User: The target is a HalOD1 output domain-containing protein from Saliphagus.

Target sequence: MEIGDAVSRTVADDETPTGVVVTAVACVTGSTVGEVSPLHHSVDPDSLDELFDPTRRGRRRGRVEFEHDGCEVSVRYDGDVTVAVAPCE

Starting minibinder: SDEIEIRAKIVLRLPGKQKSKNANITFYEKDEAEPEELIEKIRKFMEKILEADPKAKEYENRLKIRIEVLQ

This is the structural model for those sequences.
């Protein structure tokens, strides 16, 4: 993985979307996880997780895009929860 | 169609400055009769983005949340 390359990762059952976002941002920026700013500086992690929780009719298709640490972050559900992170232009 | 599309966006625009805060949401709801719960969750999520940004307090009411419902 080189600095500046986009990263895309599926969120496993034992992971959270927010945890995967932090790791992906670290990869894109070439920093350690500890150097990534707390995600709550950009979005509320609990609210993000709530948007992707199942409903009584199943999990909704959708995506959320925001910026964190100079990166464009995308979280989406369309069969799997997927995180994509790329540097801002 | 069988789904309602709900889009939400935050845009900051200042006169004479090129500053933008972007957050975008698109969600689909299968039940056209009851989109209000999802709209409320989206609204609360977007409001918390505004609350998290220390500069948002400096901009007063210049940050806008826009929610569109498409059928």
């Amino acid at each position: 993985m080189e600095i500046g390359d986009a990263v895309s990762r599926t969120v496993a059952d034992d992971e959270t979307p927010t945890g995967v976002v932090v790791t992906a941002v670290a990869c894109v920026t070439g920093s350690t996880v500890g150097e990534v700013s707390p995600l709550h500086h950009s979005v509320d992690p609990d609210s993000l997780d709530e948007l992707f929780d199942p409903t009584r009719r199943g999990r909704r298709r959708g995506r959320v895009e925001f910026e964190h640490d100079g990166c464009e972050v995308s979280v989406r559900y369309d069969g799997d929860v997927t995180v994509a992170v790329a540097p801002c232009e | 169609s069988d789904e309602i599309e709900i889009r939400a966006k935050i845009v900051l625009r200042l006169p004479g400055k090129q500053k933008s805060k972007n957050a975008n949401i698109t969600f689909y709801e299968k039940d056209e009769a009851e989109p209000e719960e999802l709209i409320e969750k989206i609204r609360k999520f977007m409001e918390k983005i505004l609350e998290a940004d220390p500069k948002a307090k400096e901009y007063e009411n210049r940050l806008k949340i826009r929610i569109e419902v498409l059928q």

Expert: Every structure and binding outcome here comes from computation rather than experiment.

User: With the starting design as the template, which direction does binding move with F27L and F45M?

Expert: Sharply downward, in the prediction. The binder's F27, on its second strand, lies against target L51, F52, R60, R61, G62 and V64, while F45, on its first helix, meets target V43, S47, L48, L51 and V64. The candidate has no reliable bound structure. Aromatic bulk probably matters, though the edits cannot be judged separately.

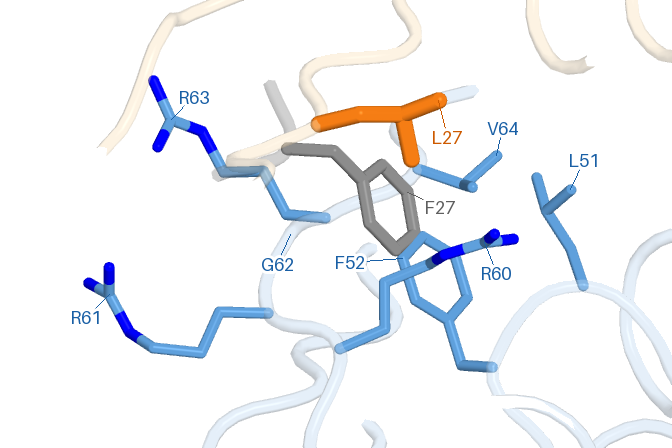
F27L beside target L51, F52 and R60 through V64, with the old side chain gray, the new one orange and target residues blue. Throughout, dashed lines are the polar contacts of just the one model drawn; the text counts only contacts that most of the models share.

User: Does A52K reduce how well the binder holds onto the target?

Expert: No, the predicted hold is about the same. On the binder's first helix, A52 only grazes target H40, H41 and S42. Lysine rests against these and target V43, and hydrogen bonds to the H40 backbone. Restraining its flexible chain may offset those gains, and the template keeps alanine.

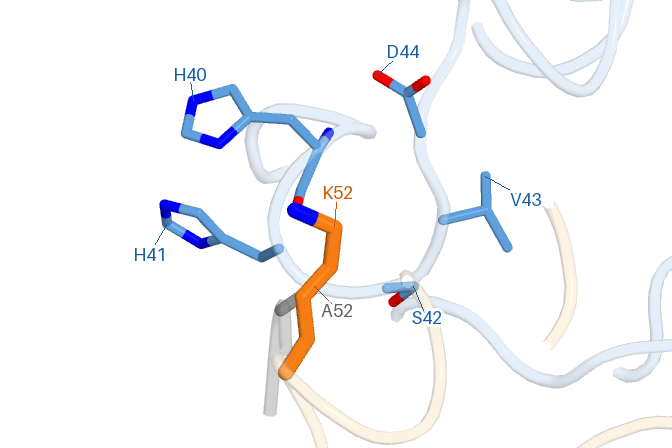
A52K beside target H40 through D44.

User: Do Y28V and E34L leave binding intact?

Expert: Yes, predicted binding is essentially untouched. Valine keeps tyrosine's backbone hydrogen bond and packing with target R61, suggesting that this strand position needs no ring. Binder loop position 34 has no lasting contact either way. Elsewhere, binder E29 and K30 gain links to target R56 and R59, while binder K41 loses its salt bridge to target E50. Neither edit is kept.

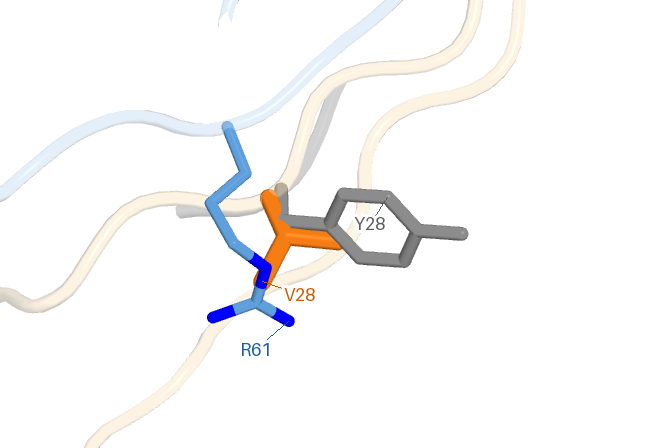
Y28V beside target R61.

User: Is the candidate with E29Q and K41H predicted to be the better binder?

Expert: No, it is predicted comparable, so the template stands. Binder E29, on the strand, and K41, on the helix, form salt bridges with target R60 and E50 respectively. Their replacements hydrogen bond to and lie against the same partners, and histidine also reaches target L51. Polar contact seems sufficient here without full charges.

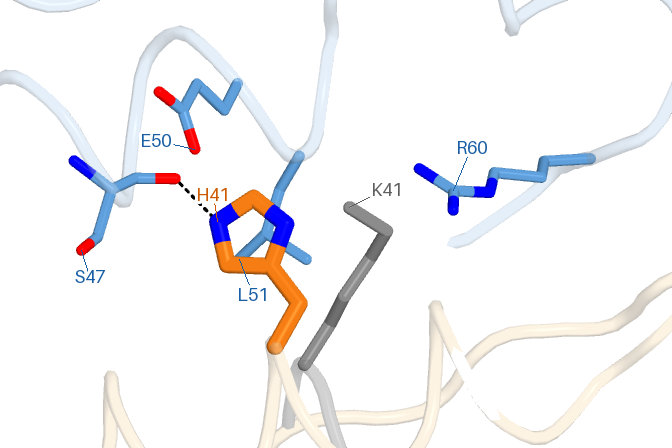
K41H beside target S47, E50, L51 and R60.

User: Which way does binding move with K48H and I49L?

Expert: Downward, as modelled. On the binder's helix, K48 forms a salt bridge with target D44 and a hydrogen bond with target S47, while I49 leans on target V43. Histidine and leucine only brush those partners. Looser contact along this part of the helix plausibly explains the loss, and both edits are dropped.

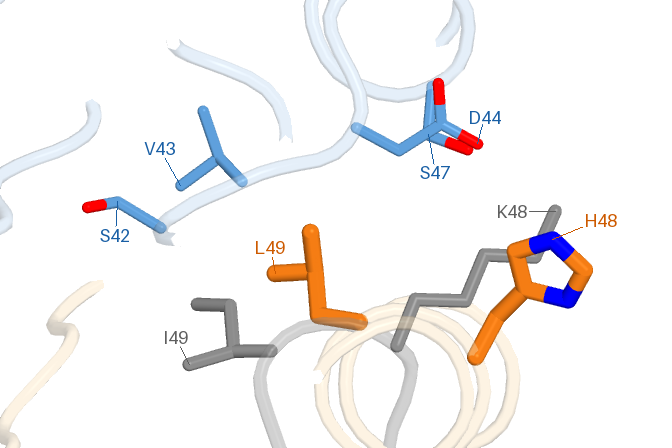
K48H and I49L beside target S42, V43, D44 and S47.

User: Do T26L and K48A weaken the hold?

Expert: No, the computed hold is much the same. Leucine preserves the strand's backbone hydrogen bond and packing with target R63. Alanine still touches target D44 but gives up lysine's polar bonds. Those may be dispensable, or offset as binder E29 and K30 engage target R56 and R59. The template is unchanged.

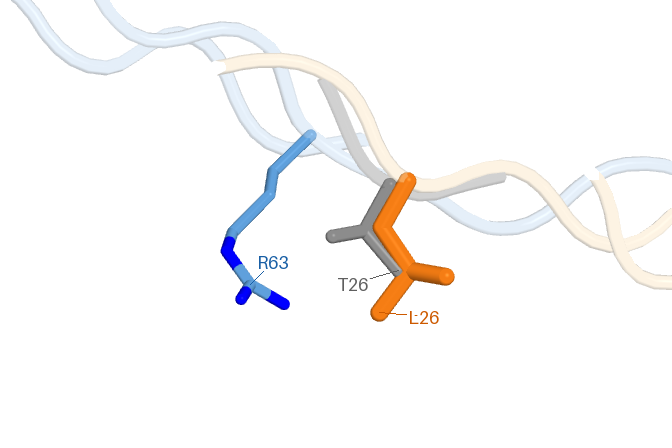
T26L beside target R63.

User: Do I25M and F27D leave binding intact?

Expert: No, they severely impair predicted binding, and the candidate cannot be placed on the target with confidence. In the template, binder I25 touches target V64 and binder F27 covers the patch around target L51 and F52. Burying a charged aspartate there is probably costly, although methionine may contribute too.

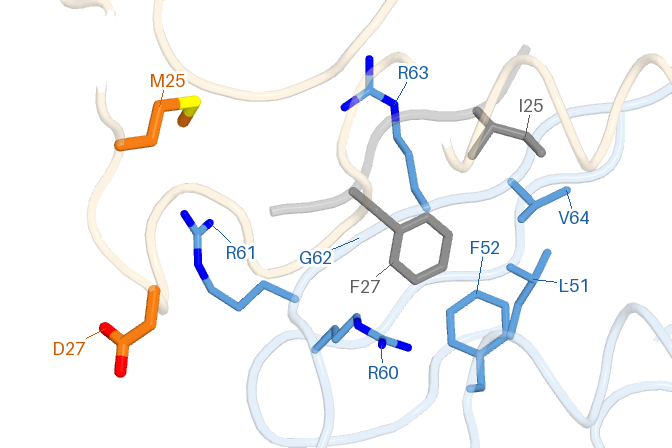
F27D and I25M laid onto the template's pose, beside target L51, F52 and R60 through V64.

User: Is the T26D candidate predicted to be the better binder?

Expert: No, it is predicted worse. The strand's backbone hydrogen bond to target R63 survives, and a salt bridge replaces threonine's packing against that arginine. Since leucine keeps the packing and is tolerated alongside K48A, contact along the arginine may be worth more than pairing with its charge.

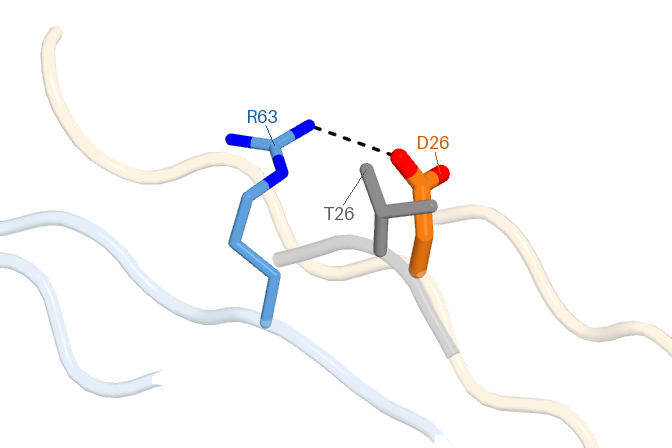
T26D beside target R63.

User: Where does binding go with P54E?

Expert: Nowhere; the prediction stays flat. Neither proline nor glutamate makes a persistent target contact from this spot on the binder's second helix, which probably explains the indifference. The template keeps proline.

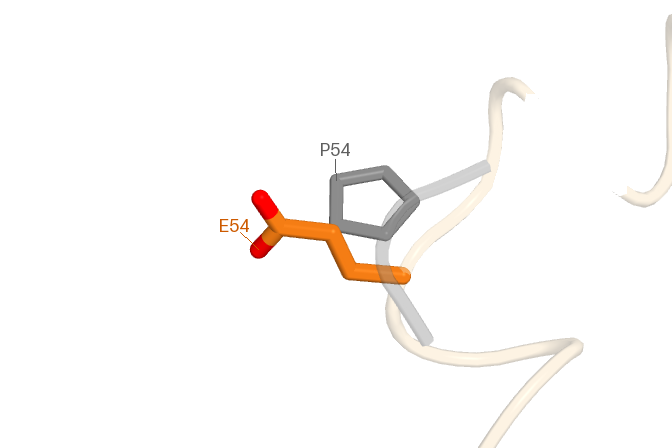
P54E, with no target residue near enough to draw.

User: Does L38Y loosen the binder's hold?

Expert: Yes, the predicted hold is reduced. Binder L38, on the first helix, rests against target R60, and tyrosine adds a hydrogen bond to it. However, binder F27 loses contact with target G62 and V64, and binder K41 loses its salt bridge to target E50. The larger ring may unsettle more valuable contacts nearby.

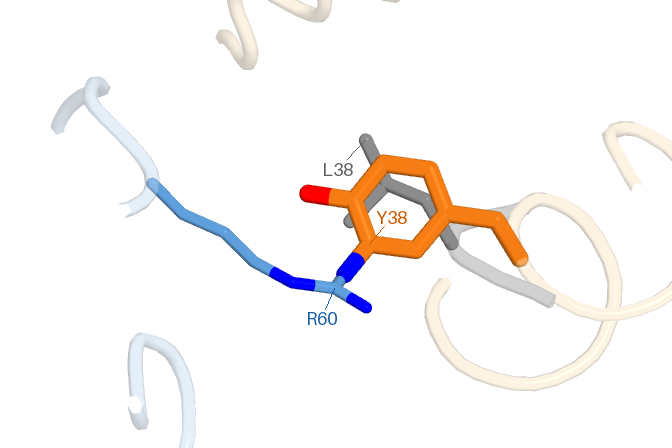
L38Y beside target R60.

User: Does K48Y leave binding intact?

Expert: Yes, and it improves predicted binding. Lysine's salt bridge to target D44 and hydrogen bond to target S47 disappear. Tyrosine instead lies across target H40, V43 and D44 and hydrogen bonds to the H40 backbone. A broad, rigid ring with a polar tip seems to suit this partly polar surface. This candidate becomes the template.

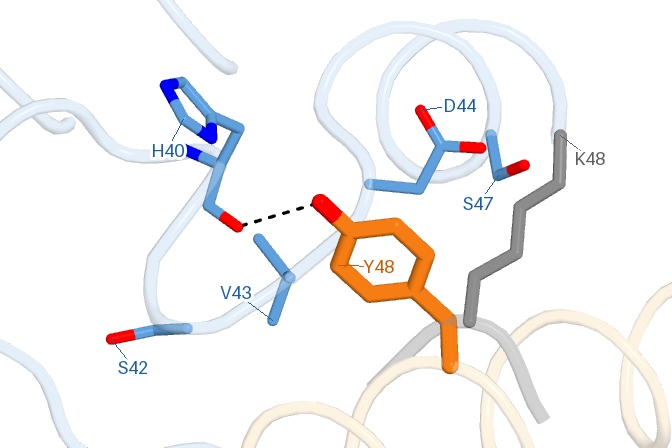
K48Y beside target H40, S42, V43, D44 and S47.

User: Is the candidate adding I25V and I49S predicted to be the better binder?

Expert: Yes, it is predicted better. Valine maintains the strand's contact with target V64. Serine only skims target S42 and V43, where isoleucine sits against V43, and binder A52 now settles against target S42. Smaller side chains may let the helix seat differently, but neither edit can be credited alone. Both join K48Y in the template.

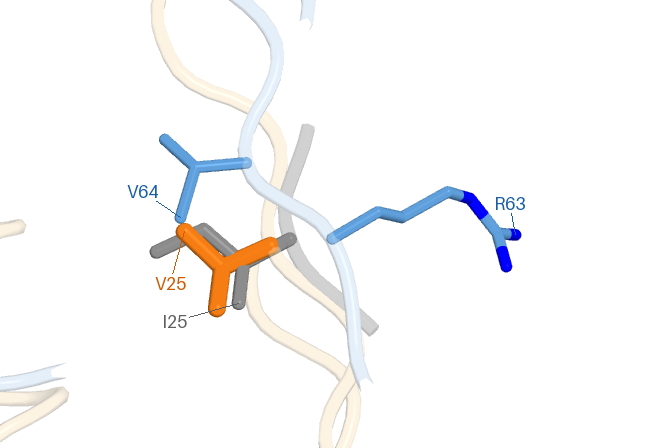
I25V beside target R63 and V64.

User: Which direction does binding move with F27A and F45L?

Expert: Steeply downward, by prediction. Of binder F27's broad footprint, alanine retains only target F52. Leucine loses target V43 and L51, and binder Y48 loses its hydrogen bond to target H40. New polar links to target D44, R56 and R59 apparently cannot replace the hydrophobic packing, so both phenylalanines stay.

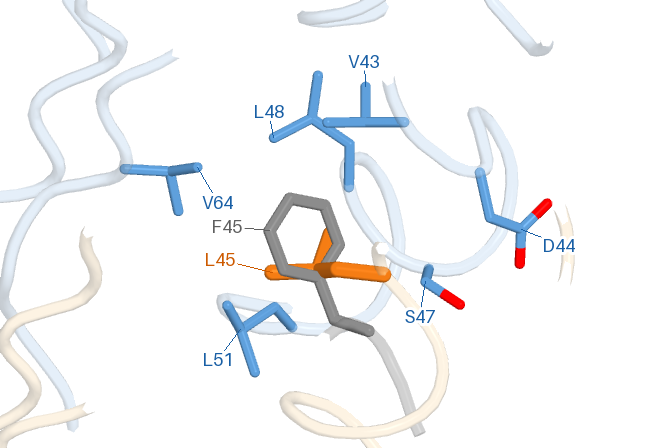
F45L beside target V43, D44, S47, L48, L51 and V64.

User: Does N24L reduce the hold on the target?

Expert: Yes, the modelled hold is weaker. This position on the binder's second strand keeps its backbone hydrogen bond to target E65, and leucine adds packing against it. The contacts don't explain the loss, though a greasy side chain may suit a charged neighbour less well than asparagine does.

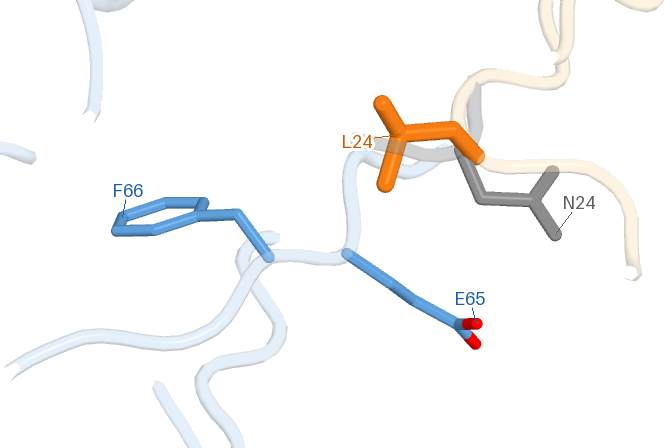
N24L beside target E65 and F66.

User: Do F45L and Y48H leave binding intact?

Expert: No, they impair computed binding. Leucine keeps target S47 and L48 but no longer reaches V43, L51 or V64. Histidine preserves the hydrogen bond to the backbone of target H40 but loses tyrosine's packing there. Both smaller side chains cover less of the target, so either could be responsible.

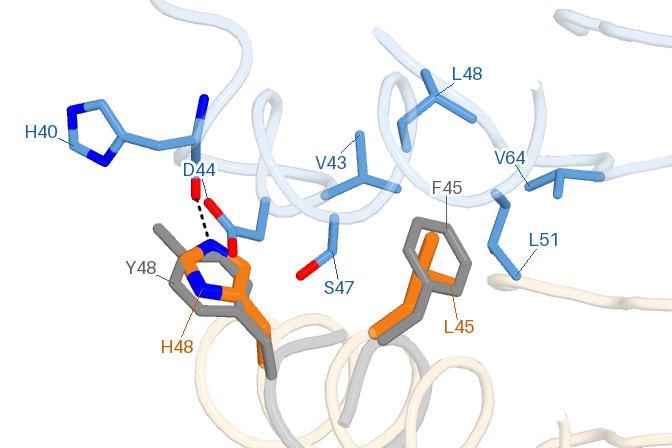
F45L and Y48H beside target H40, V43, D44, S47, L48, L51 and V64.

User: Is the candidate with E3V and F45V predicted to bind better?

Expert: No, it is predicted far worse. E3V removes the salt bridge from the binder's first strand to target R61. F45V gains a backbone hydrogen bond with target D44 but loses target L48 and V64, and binder Y48 comes away from target H40 and V43. Valine is probably too short for this patch, though the lost charge pair may also count.

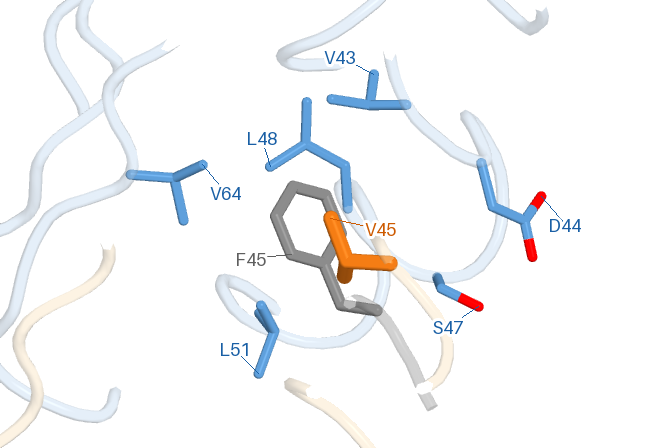
F45V beside target V43, D44, S47, L48, L51 and V64.

User: Which way does A23V move binding?

Expert: Downward, in the prediction. Binder A23, in the loop before the second strand, sits lightly by target E65 and F66. Valine engages target V43, and binder K21 gains hydrogen bonds to the target backbone at H41 and S42. Meanwhile binder Y48 loses target H40 and V43, suggesting that valine competes with the tyrosine for this surface.

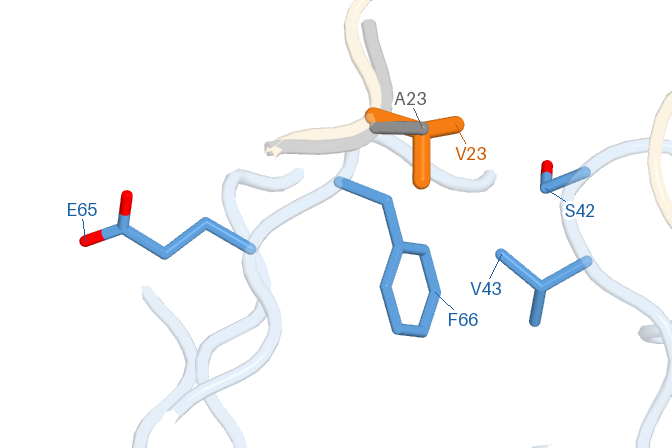
A23V beside target S42, V43, E65 and F66.

User: On the current template, does A52K weaken the hold?

Expert: No, the expected hold is essentially unaffected. Alanine already touches target S42, and lysine adds target H41. As on the starting template, extra contact at this edge seems to bring little, so alanine stays.

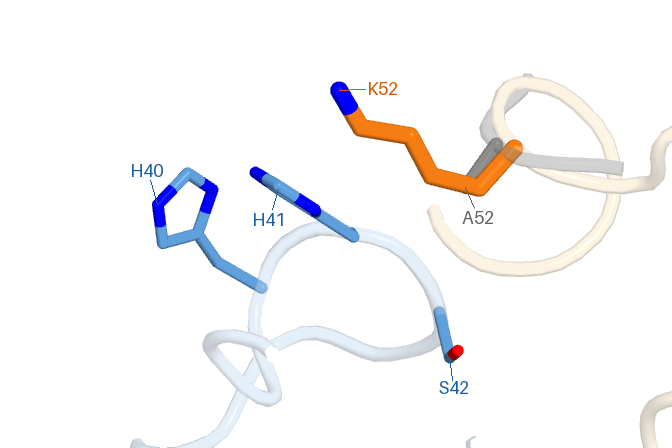
A52K beside target H40, H41 and S42.

User: Does E34L alone leave binding intact?

Expert: Yes, predicted binding is about the same. Neither side chain engages the target consistently from this binder loop, so the change probably goes unfelt at the interface. The template keeps glutamate.

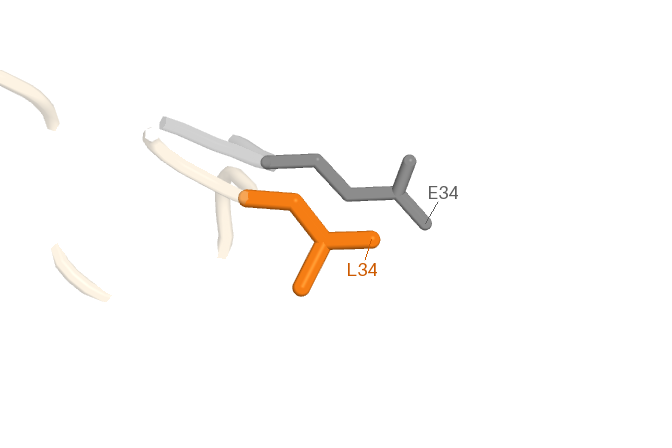
E34L, with no target residue near enough to draw.

User: Which design is best overall, and what does this target want from a binder?

Expert: The best carries I25V, K48Y and I49S. It has a confidently modelled interface and is predicted to bind far better than the start.

Its sequence: SDEIEIRAKIVLRLPGKQKSKNANVTFYEKDEAEPEELIEKIRKFMEYSLEADPKAKEYENRLKIRIEVLQ

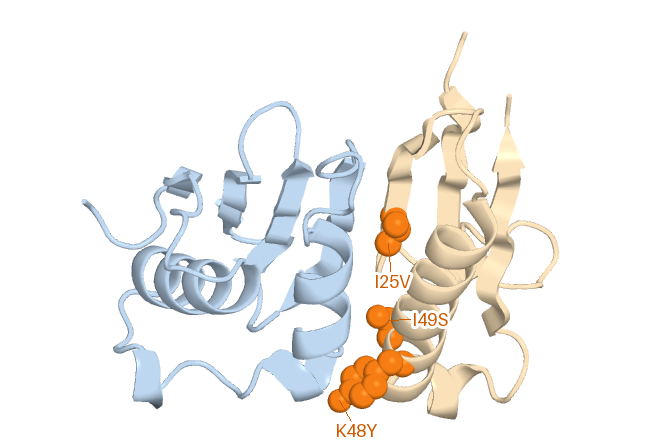
The final complex, with the target pale blue, the binder pale orange and the side chains changed by I25V, K48Y and I49S as orange spheres.

The predictions favor a binder strand whose positions 24, 26 and 28 pair through the backbone with target E65, R63 and R61. Beside it, binder F27 and F45 cover the hydrophobic surface formed by target V43, L48, L51, F52 and V64. Every candidate replacing either ring fares worse, although always with another edit present.

They also favor tyrosine at binder position 48, reaching target H40, and the smaller pair of valine at 25 and serine at 49. Binder positions 29 and 41 accept charged or neutral polar partners for target R60 and E50, while binder positions 28, 34, 52 and 54 tolerate the replacements tried.

On the binder, the predictions argue against shrinking the aromatic anchors, and against valine at 23, leucine at 24, aspartate at 26 and tyrosine at 38. Each of those last edits adds a contact yet lowers predicted binding, so preserving the existing fit appears to matter more than collecting new interactions.